# A helical minibinder against a DUF6916 protein

Our target was a DUF6916 domain-containing protein from Chloroflexota, and the sequence shown may be just one domain of it. The site was a largely hydrophobic face of beta strands, bordered by loops and the chain's C-terminus.

The target sequence: MLDSLTSADFVPRLQEAFWLSYEPSAPAVEVELIEVTDLGDPPPAGYPIRRRPFSLVFRAPRTCHLPQRIYTLENHTLGQLDLFLVPIGPDSRGMCYEAVFT

The starting minibinder, 83 residues long: MNLDFLDDLGLSDEEVKEAKQAFKDAYEELKEEGMTEEGLEEFLEEAEKRVNIQKGNKKDERLVKLLIAIAGALKLEIREANQ

Predicted complex (target, then binder):
């Protein structure tokens, strides 16, 4: 469930494959989780039970050109997640997309 | 609908317009799906809080992308919370 996940659930998934789908009949695209980043300054002691927002960056093949929209991603450990992905441009090894958990 | 909290980030007028459009699109999509007025108000209240967390961030193109991603992520969270 999106509202129960934290960056700690994703850090062990760094460099793991996620399988991205956008249509039921299309082959899934393999992407790699390459960054997990907590967003904003650390809160003072007022948020020990609340989720700190964080972002994920996934790397797809360089030829991948996915529009900005909601995709279903699957990971063997985390199961199926619906994530809004924003293209942030290529790095040296592929095309990168960002998702945010708020 | 008031998105003036996006004006305080030090972004250019074009960048603010792009970010505002992302939040407008998310809001309108929730509305078209039949979201209650309370859910739409929650979206705007939470949007302001999440954007304010980013006020200390670097003022560049990556911040605009991050704001767009926040709008989409918040839409998903509001949708899930109100199903």
């Amino acid at each position: 469930m999106l509202d129960s996940l934290t960056s700690a659930d994703f850090v062990p998934r760094l460099q793991e494959a996620f399988w991205l789908s956008y249509e039921p009949s299309a082959p899934a695209v393999e992407v790699e989780l390459i960054e997990v980043t907590d967003l904003g300054d650390p809160p003072p002691a007022g948020y020990p039970i609340r989720r700190r927002p964080f972002s994920l960056v996934f790397r797809a093949p360089r030829t991948c050109h996915l529009p900005q929209r909601i995709y279903t991603l699957e990971n063997h450990t985390l199961g199926q997640l619906d994530l809004f992905l924003v293209p942030i441009g290529p790095d040296s090894r592929g095309m990168c997309y960002e998702a945010v958990f708020t | 609908m008031n998105l003036d909290f996006l004006d305080d980030l030090g972004l250019s007028d074009e960048e603010v317009k792009e970010a505002k459009q992302a939040f407008k699109d998310a809001y309108e999509e929730l509305k078209e799906e039949g979201m209650t007025e309370e859910g739409l108000e929650e979206f705007l209240e939470e949007a302001e809080k999440r954007v304010n967390i980013q006020k200390g961030n670097k003022k560049d193109e990556r911040l605009v992308k991050l704001l767009i991603a926040i709008a989409g992520a918040l839409k998903l969270e509001i949708r899930e919370a109100n199903q």

Every structure and outcome here was computed, and none was measured. We compared each variant with the reference, meaning the best design up to that point. All substitutions were in the binder.

## Helix 3, the strands and their surroundings

We began with Leu76Phe, which ranked far worse. The leucine, on helix 3, had nestled against the target's Ile70, Leu83 and Phe84, whereas the variant had no reliable bound structure. Phenylalanine is also hydrophobic, but its rigid ring may have been the wrong shape for this patch.

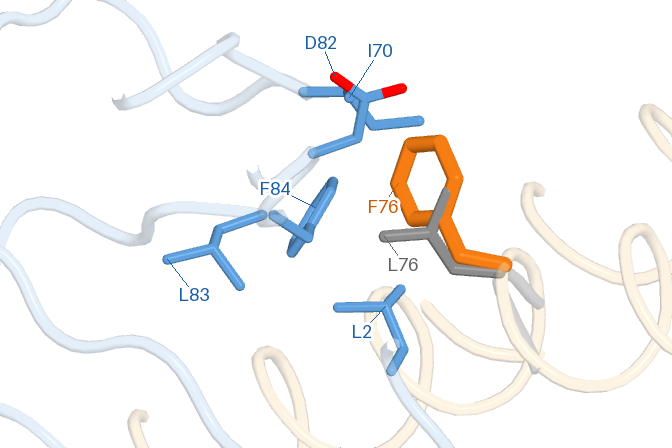
Leu76Phe overlaid on the reference pose near target Ile70, Leu83 and Phe84, with the old side chain gray, the new one orange and target residues blue. Each close-up shows one of several predicted models, with close polar atoms joined by dashes; the text counts only contacts that most of the models share.

Arg62Lys together with Lys65Met was computed to be strongly unfavorable. Arg62 had formed a salt bridge with target Glu98, and Lys65 had lain against target Val86 and Ile88. The model could no longer place the binder with confidence. Lysine keeps arginine's charge but has less reach and fewer hydrogen-bonding options, though this pair alone could not tell us which substitution mattered.

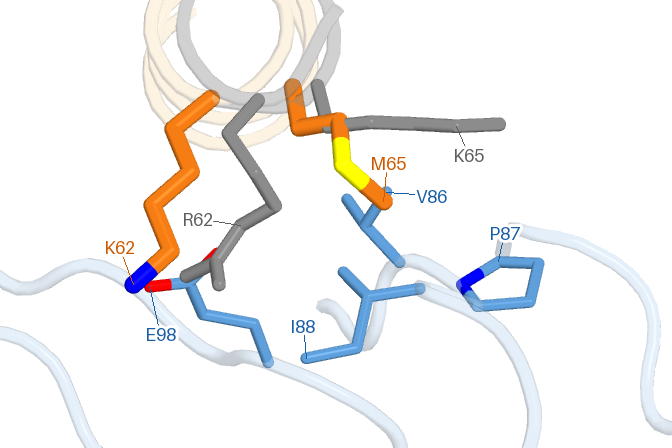
Arg62Lys and Lys65Met with target Val86, Pro87, Ile88 and Glu98.

Combining Arg50Ala with Leu66Phe was expected to reduce affinity sharply. The binder's Arg50, on helix 2, had rested on target Thr102 and hydrogen-bonded to it, while Leu66 had met target Leu39. No convincing complex emerged. Lost reach at one position or added bulk at the other could have been responsible.

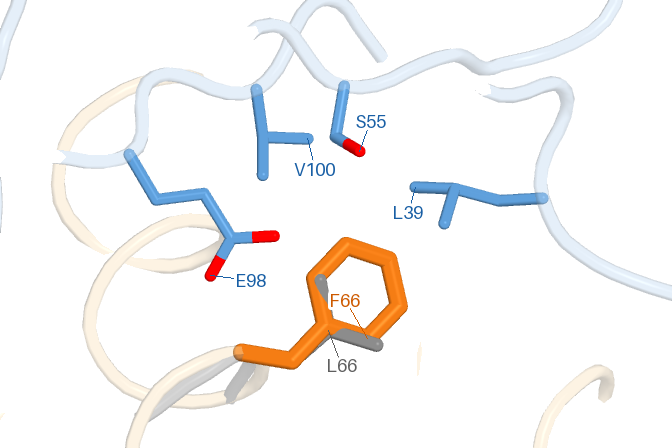
Leu66Phe superimposed on the reference pose beside target Leu39, Ser55, Glu98 and Val100.

The variant carrying Ala69Asp and Glu77Asp ranked much worse. Ala69 had sat on target Val86 and Val100, an unwelcoming place for a charge. Glu77 had made a salt bridge to target Arg51 and hydrogen bonds to Thr102, which a shorter side chain might struggle to reach. Either change could explain why the binding mode became uncertain.

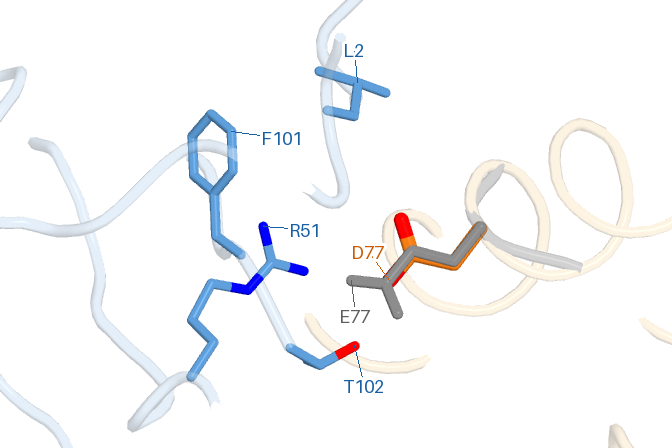
Glu77Asp, placed in the reference pose, with target Leu2, Arg51, Phe101 and Thr102.

Ala73Val, on its own, was computed to be highly unfavorable. The alanine's methyl group had touched target Val100, and with valine no dependable pose was found. The helix probably lay too close to the strands for a branched side chain; valine is also a poorer helix former.

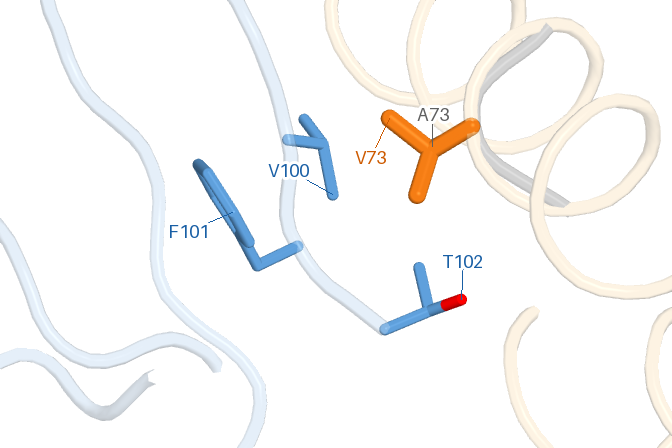
Ala73Val overlaid on the reference pose next to target Val100, Phe101 and Thr102.

With Gln54Ser and Ala69Val, the design again ranked far worse. Gln54, on helix 2, had only grazed target Leu39 and Gly40, while Ala69 had lain directly on the target's two valines. The docking became unreliable. Crowding at position 69 was plausible, but the serine's share was unknown.

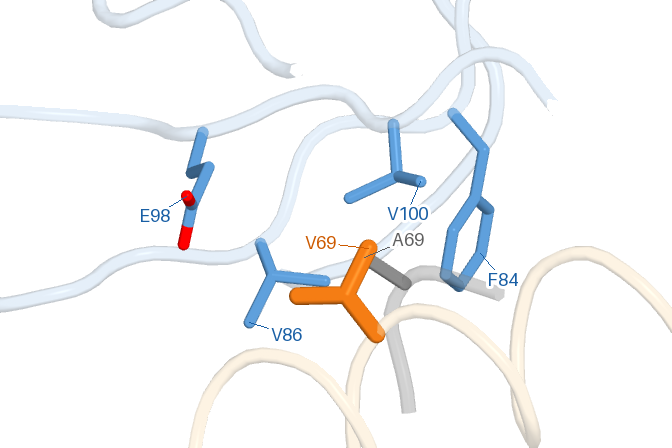
Ala69Val with target Phe84, Val86, Glu98 and Val100.

Next came Arg62Phe with Glu77Ala, expected to reduce affinity greatly. This removed the binder's partners in both salt bridges, to target Glu98 and Arg51, along with the side-chain hydrogen bonds to Thr102. Neither replacement could supply such polar interactions, and no trustworthy complex was predicted.

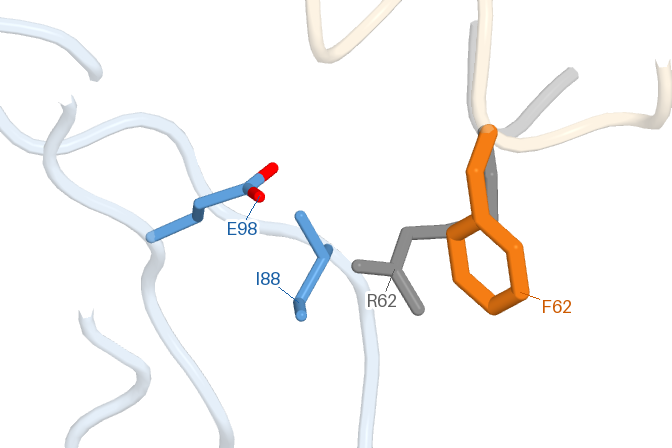
Arg62Phe set onto the reference pose near target Ile88 and Glu98.

## The flanks of helix 3 and its hydrophobic contacts

Lys65Met by itself ranked worse. Where lysine had lain along target Val86 and Ile88, methionine only brushed those residues, Pro87 and Glu98. Lysine's long hydrocarbon stem can pack while its charged tip stays solvated, so a more hydrophobic residue need not pack better. The loss was milder than with Arg62Lys included, suggesting that losing the arginine had added to that earlier cost.

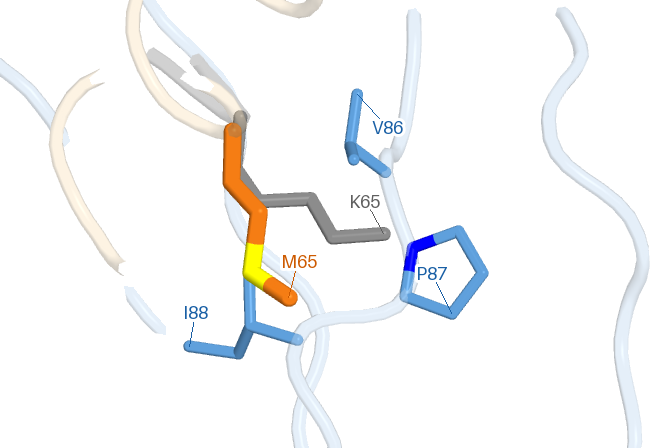
Lys65Met beside target Val86, Pro87 and Ile88.

Gln54Arg paired with Glu77Val was computed to be very unfavorable. It put a long, charged side chain where glutamine had skimmed target Leu39 and Gly40, and a nonpolar one where glutamate had engaged target Arg51 and Thr102. The binder's placement became doubtful, and we could not separate the two effects.

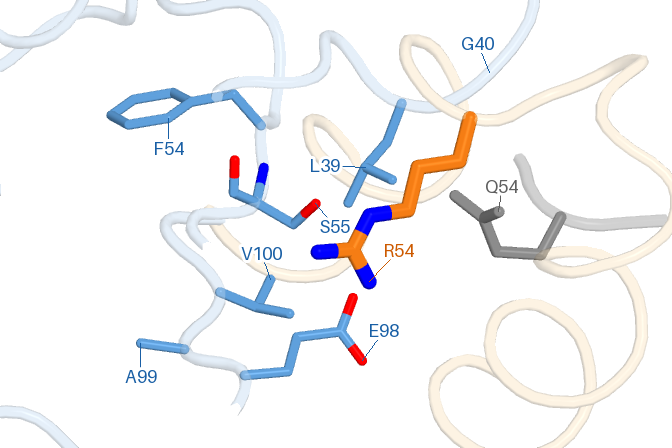
Gln54Arg superimposed on the reference pose, with target residues including Leu39, Gly40, Phe54 and Ser55.

Leu76Ala was expected to reduce affinity severely. Alanine lacked the carbons that had reached target Ile70, Leu83 and Phe84, and the model settled on no clear pose. Since both a larger and a smaller residue had fared badly, this patch seemed to select for leucine's size and shape.

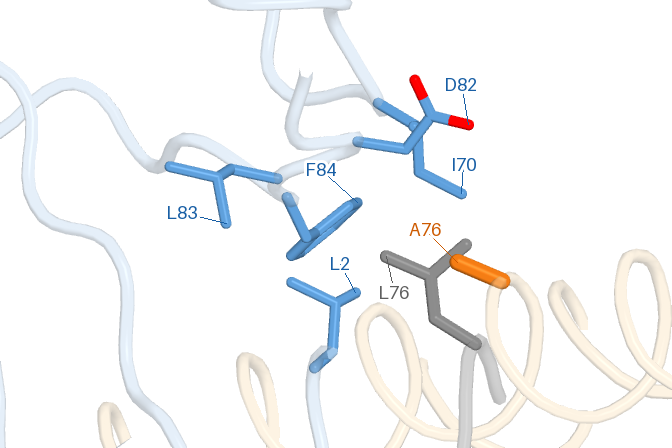
Ala replacing Leu76, with target Leu2, Ile70, Asp82, Leu83 and Phe84.

Ile70Val with Leu76Pro also ranked far worse. The binder's Ile70 had leaned on target Thr102, and valine shortened it by a carbon. Proline gave up leucine's hydrophobic reach and probably disrupted helix 3 as well. No credible complex remained, but given the other results at position 76, that said little about the valine.

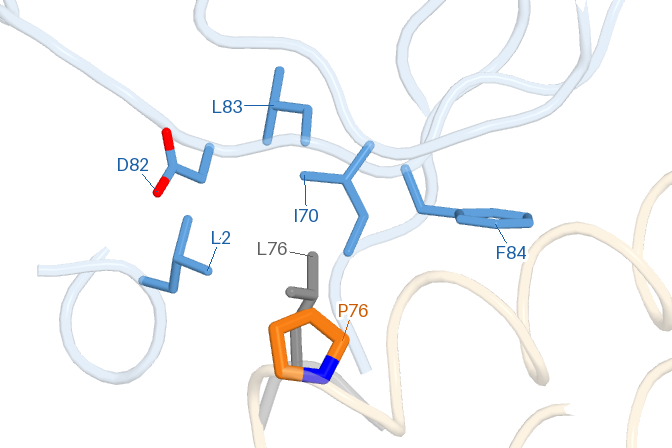
Leu76Pro overlaid on the reference pose near target Ile70, Leu83 and Phe84.

The substitution Leu74Val was computed to be strongly unfavorable. The leucine had made only glancing contact with target Thr102, yet the variant could not be docked convincingly. The contacts did not explain this; an effect on the binder's own fold was one possibility.

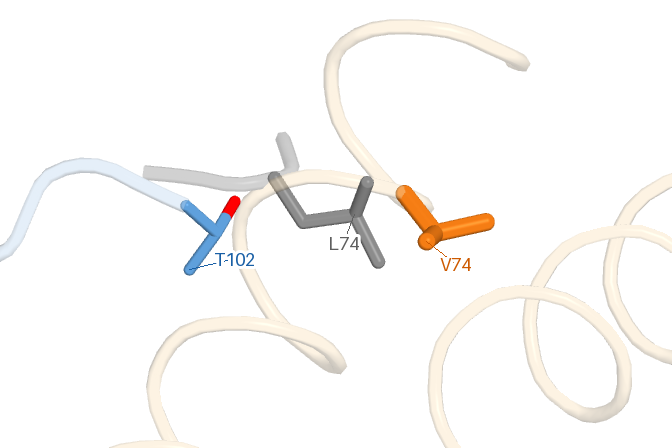
Leu74Val beside target Thr102.

Gly72Leu ranked much worse. The glycine had just skirted target Phe84, and leucine left the bound arrangement unresolved. A faint contact need not mean spare room: having no side chain may have been what let the helix come so close.

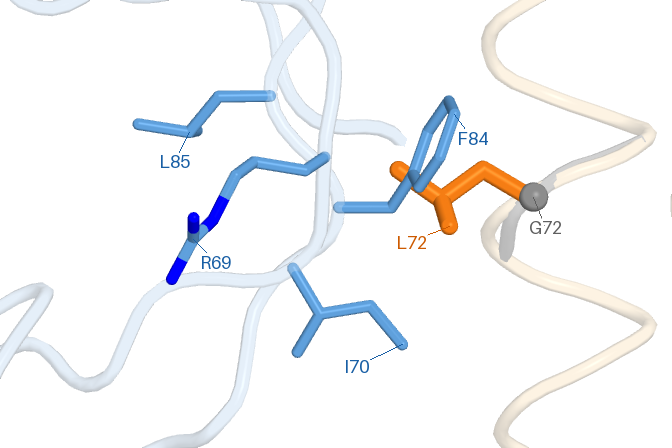
Gly72Leu placed in the reference pose with target Arg69, Ile70, Phe84 and Leu85.

## Around the target's loop and C-terminus

Arg50Tyr ranked far better. The arginine had bonded to and rested on target Thr102. Tyrosine still lay against Thr102, but also packed against target Ile49 and Pro53 and hydrogen-bonded to the backbone of Arg51. Elsewhere, the binder's Ile53, Ile70 and Leu74 gained packing on target Pro53, Val100 and Thr102 respectively, while Glu77 lost a hydrogen bond to Thr102.

A ring with a polar tip seemed well suited to a loop offering both hydrophobic side chains and exposed backbone. Removing a positive charge near the target's arginines may also have helped. This variant became the reference.

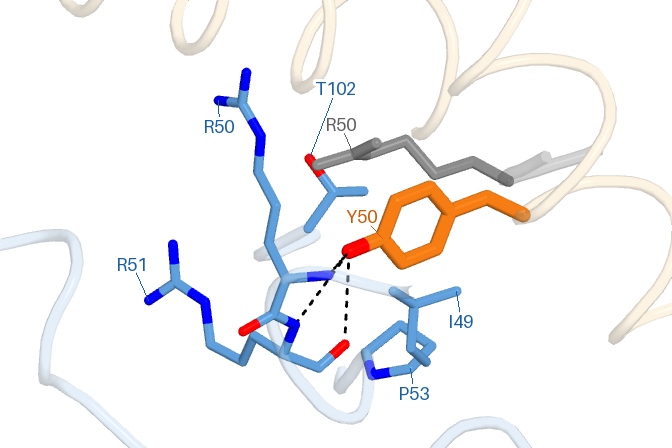
Arg50Tyr with target Ile49, Arg50, Arg51, Pro53 and Thr102.

On that background, Glu46Tyr with Gly72Phe was expected to reduce affinity greatly. Glu46, on helix 2, had lightly touched target Arg50, and Gly72 had lain near target Phe84. The prediction gave no firm pose. Bulk at position 72 would fit the earlier leucine result, though the tyrosine could also have contributed.

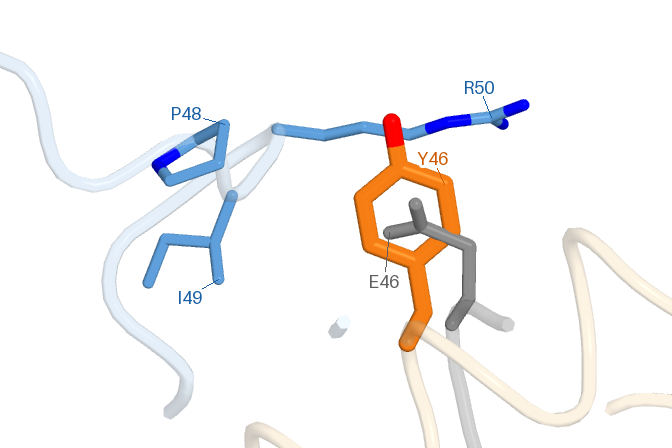
Glu46Tyr superimposed on the reference pose near target Pro48, Ile49 and Arg50.

Glu77Gln was computed to be favorable. In the reference, glutamate had formed salt bridges with target Arg50 and Arg51. Glutamine gave these up, instead packing against Arg50 and hydrogen-bonding to Thr102, while the binder's Ala73 gained contact with Thr102. Length and hydrogen bonding may have mattered more than charge here, consistent with the poor showing of the pairs containing aspartate, alanine or valine. We carried glutamine forward.

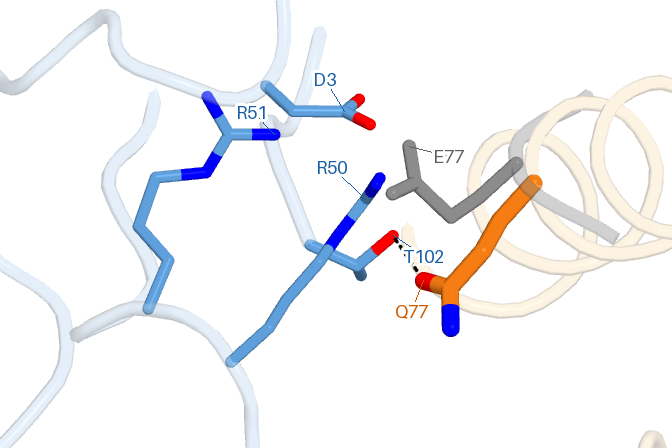
Glu77Gln with target Asp3, Arg50, Arg51 and Thr102.

## Helix 1, away from the site

Glu28Asn ranked about the same. Neither side chain made a persistent contact with the target, so the interface presumably had little stake in this position. The reference kept its glutamate.

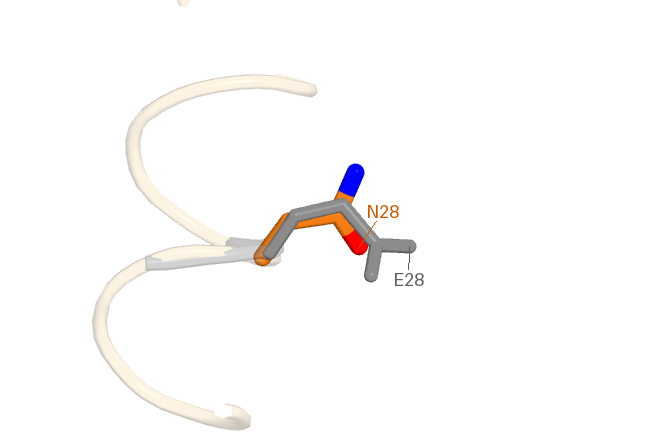
Glu28Asn, with no target residue close enough to be drawn.

## Helix 2 at the loop, helix 3 at the strands

Lys49Arg together with Ala69Gly was expected to enhance affinity. The lysine had packed against target Pro48 and Ile49 and hydrogen-bonded to the Pro48 backbone. Arginine kept that bond, packed against Tyr47 and Pro48, and added a backbone hydrogen bond with Tyr47. Glycine, meanwhile, traded alanine's packing on target Val100 for light contact with Phe84, Val86 and Val100.

Other binder residues shifted too. Glu46 gained a salt bridge to target Arg50, Tyr50 a hydrogen bond to that residue's backbone, and Gln54 packing on target Leu39. Ile70 lost its packing on target Val100, and Gln77 a hydrogen bond to Thr102. The binder may have settled more closely against the loop, but neither substitution could be credited alone. Both were kept.

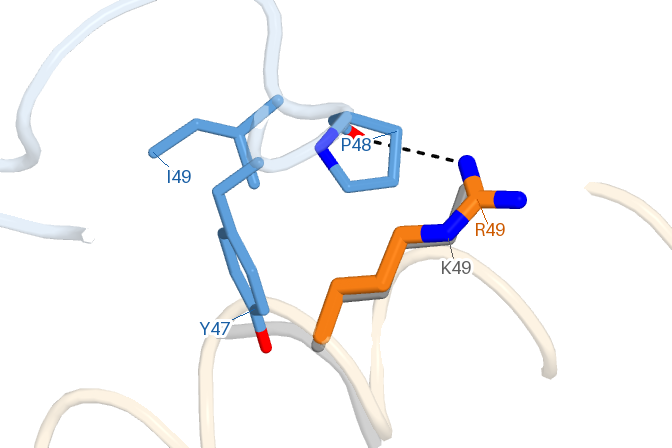
Lys49Arg with target Tyr47, Pro48 and Ile49.

## The interface as a whole

The best design carried Lys49Arg, Arg50Tyr, Ala69Gly and Glu77Gln. It ranked far better than the starting design, and its interface was predicted with confidence.

Its sequence: MNLDFLDDLGLSDEEVKEAKQAFKDAYEELKEEGMTEEGLEEFLEEAERYVNIQKGNKKDERLVKLLIGIAGALKLQIREANQ

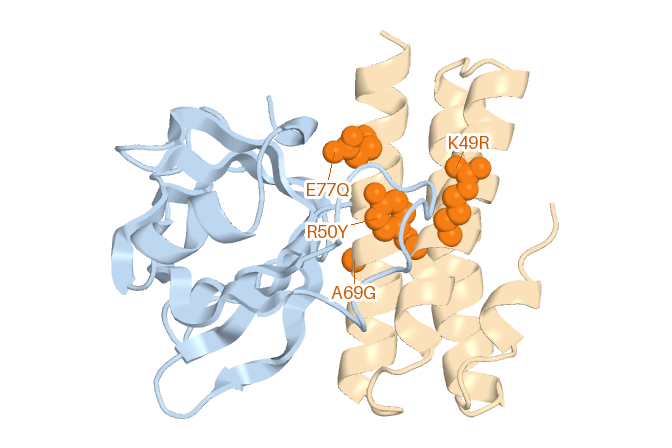
The final complex, with the target pale blue, the binder pale orange and side chains that differ from the start as orange spheres.

So what did this target want? At its loop, the predictions favored tyrosine at binder position 50, combining ring packing with a backbone hydrogen bond. Around it, the binder's Arg49 and Ile53 lay against the loop, and Glu46 paired with target Arg50. At position 77 they favored glutamine, long and polar but neutral, reaching target Arg50 and Thr102.

Across the strands, they favored leucine at 76 and small residues at 72 and 73, with alanine or glycine at 69 on less direct evidence. The binder's Leu66 covered target Leu39, while its Ile70 and Leu74 met Thr102. Long, basic side chains suited the edge, with Arg62 bridging to target Glu98 and Lys65 lying along Val86 and Ile88.

The predictions argued against resizing Leu76, adding bulk at 72 or 73, and putting methionine at 65 or valine at 74. Larger residues at 69 and shorter ones at 77 also looked risky, though these were only tried alongside other substitutions.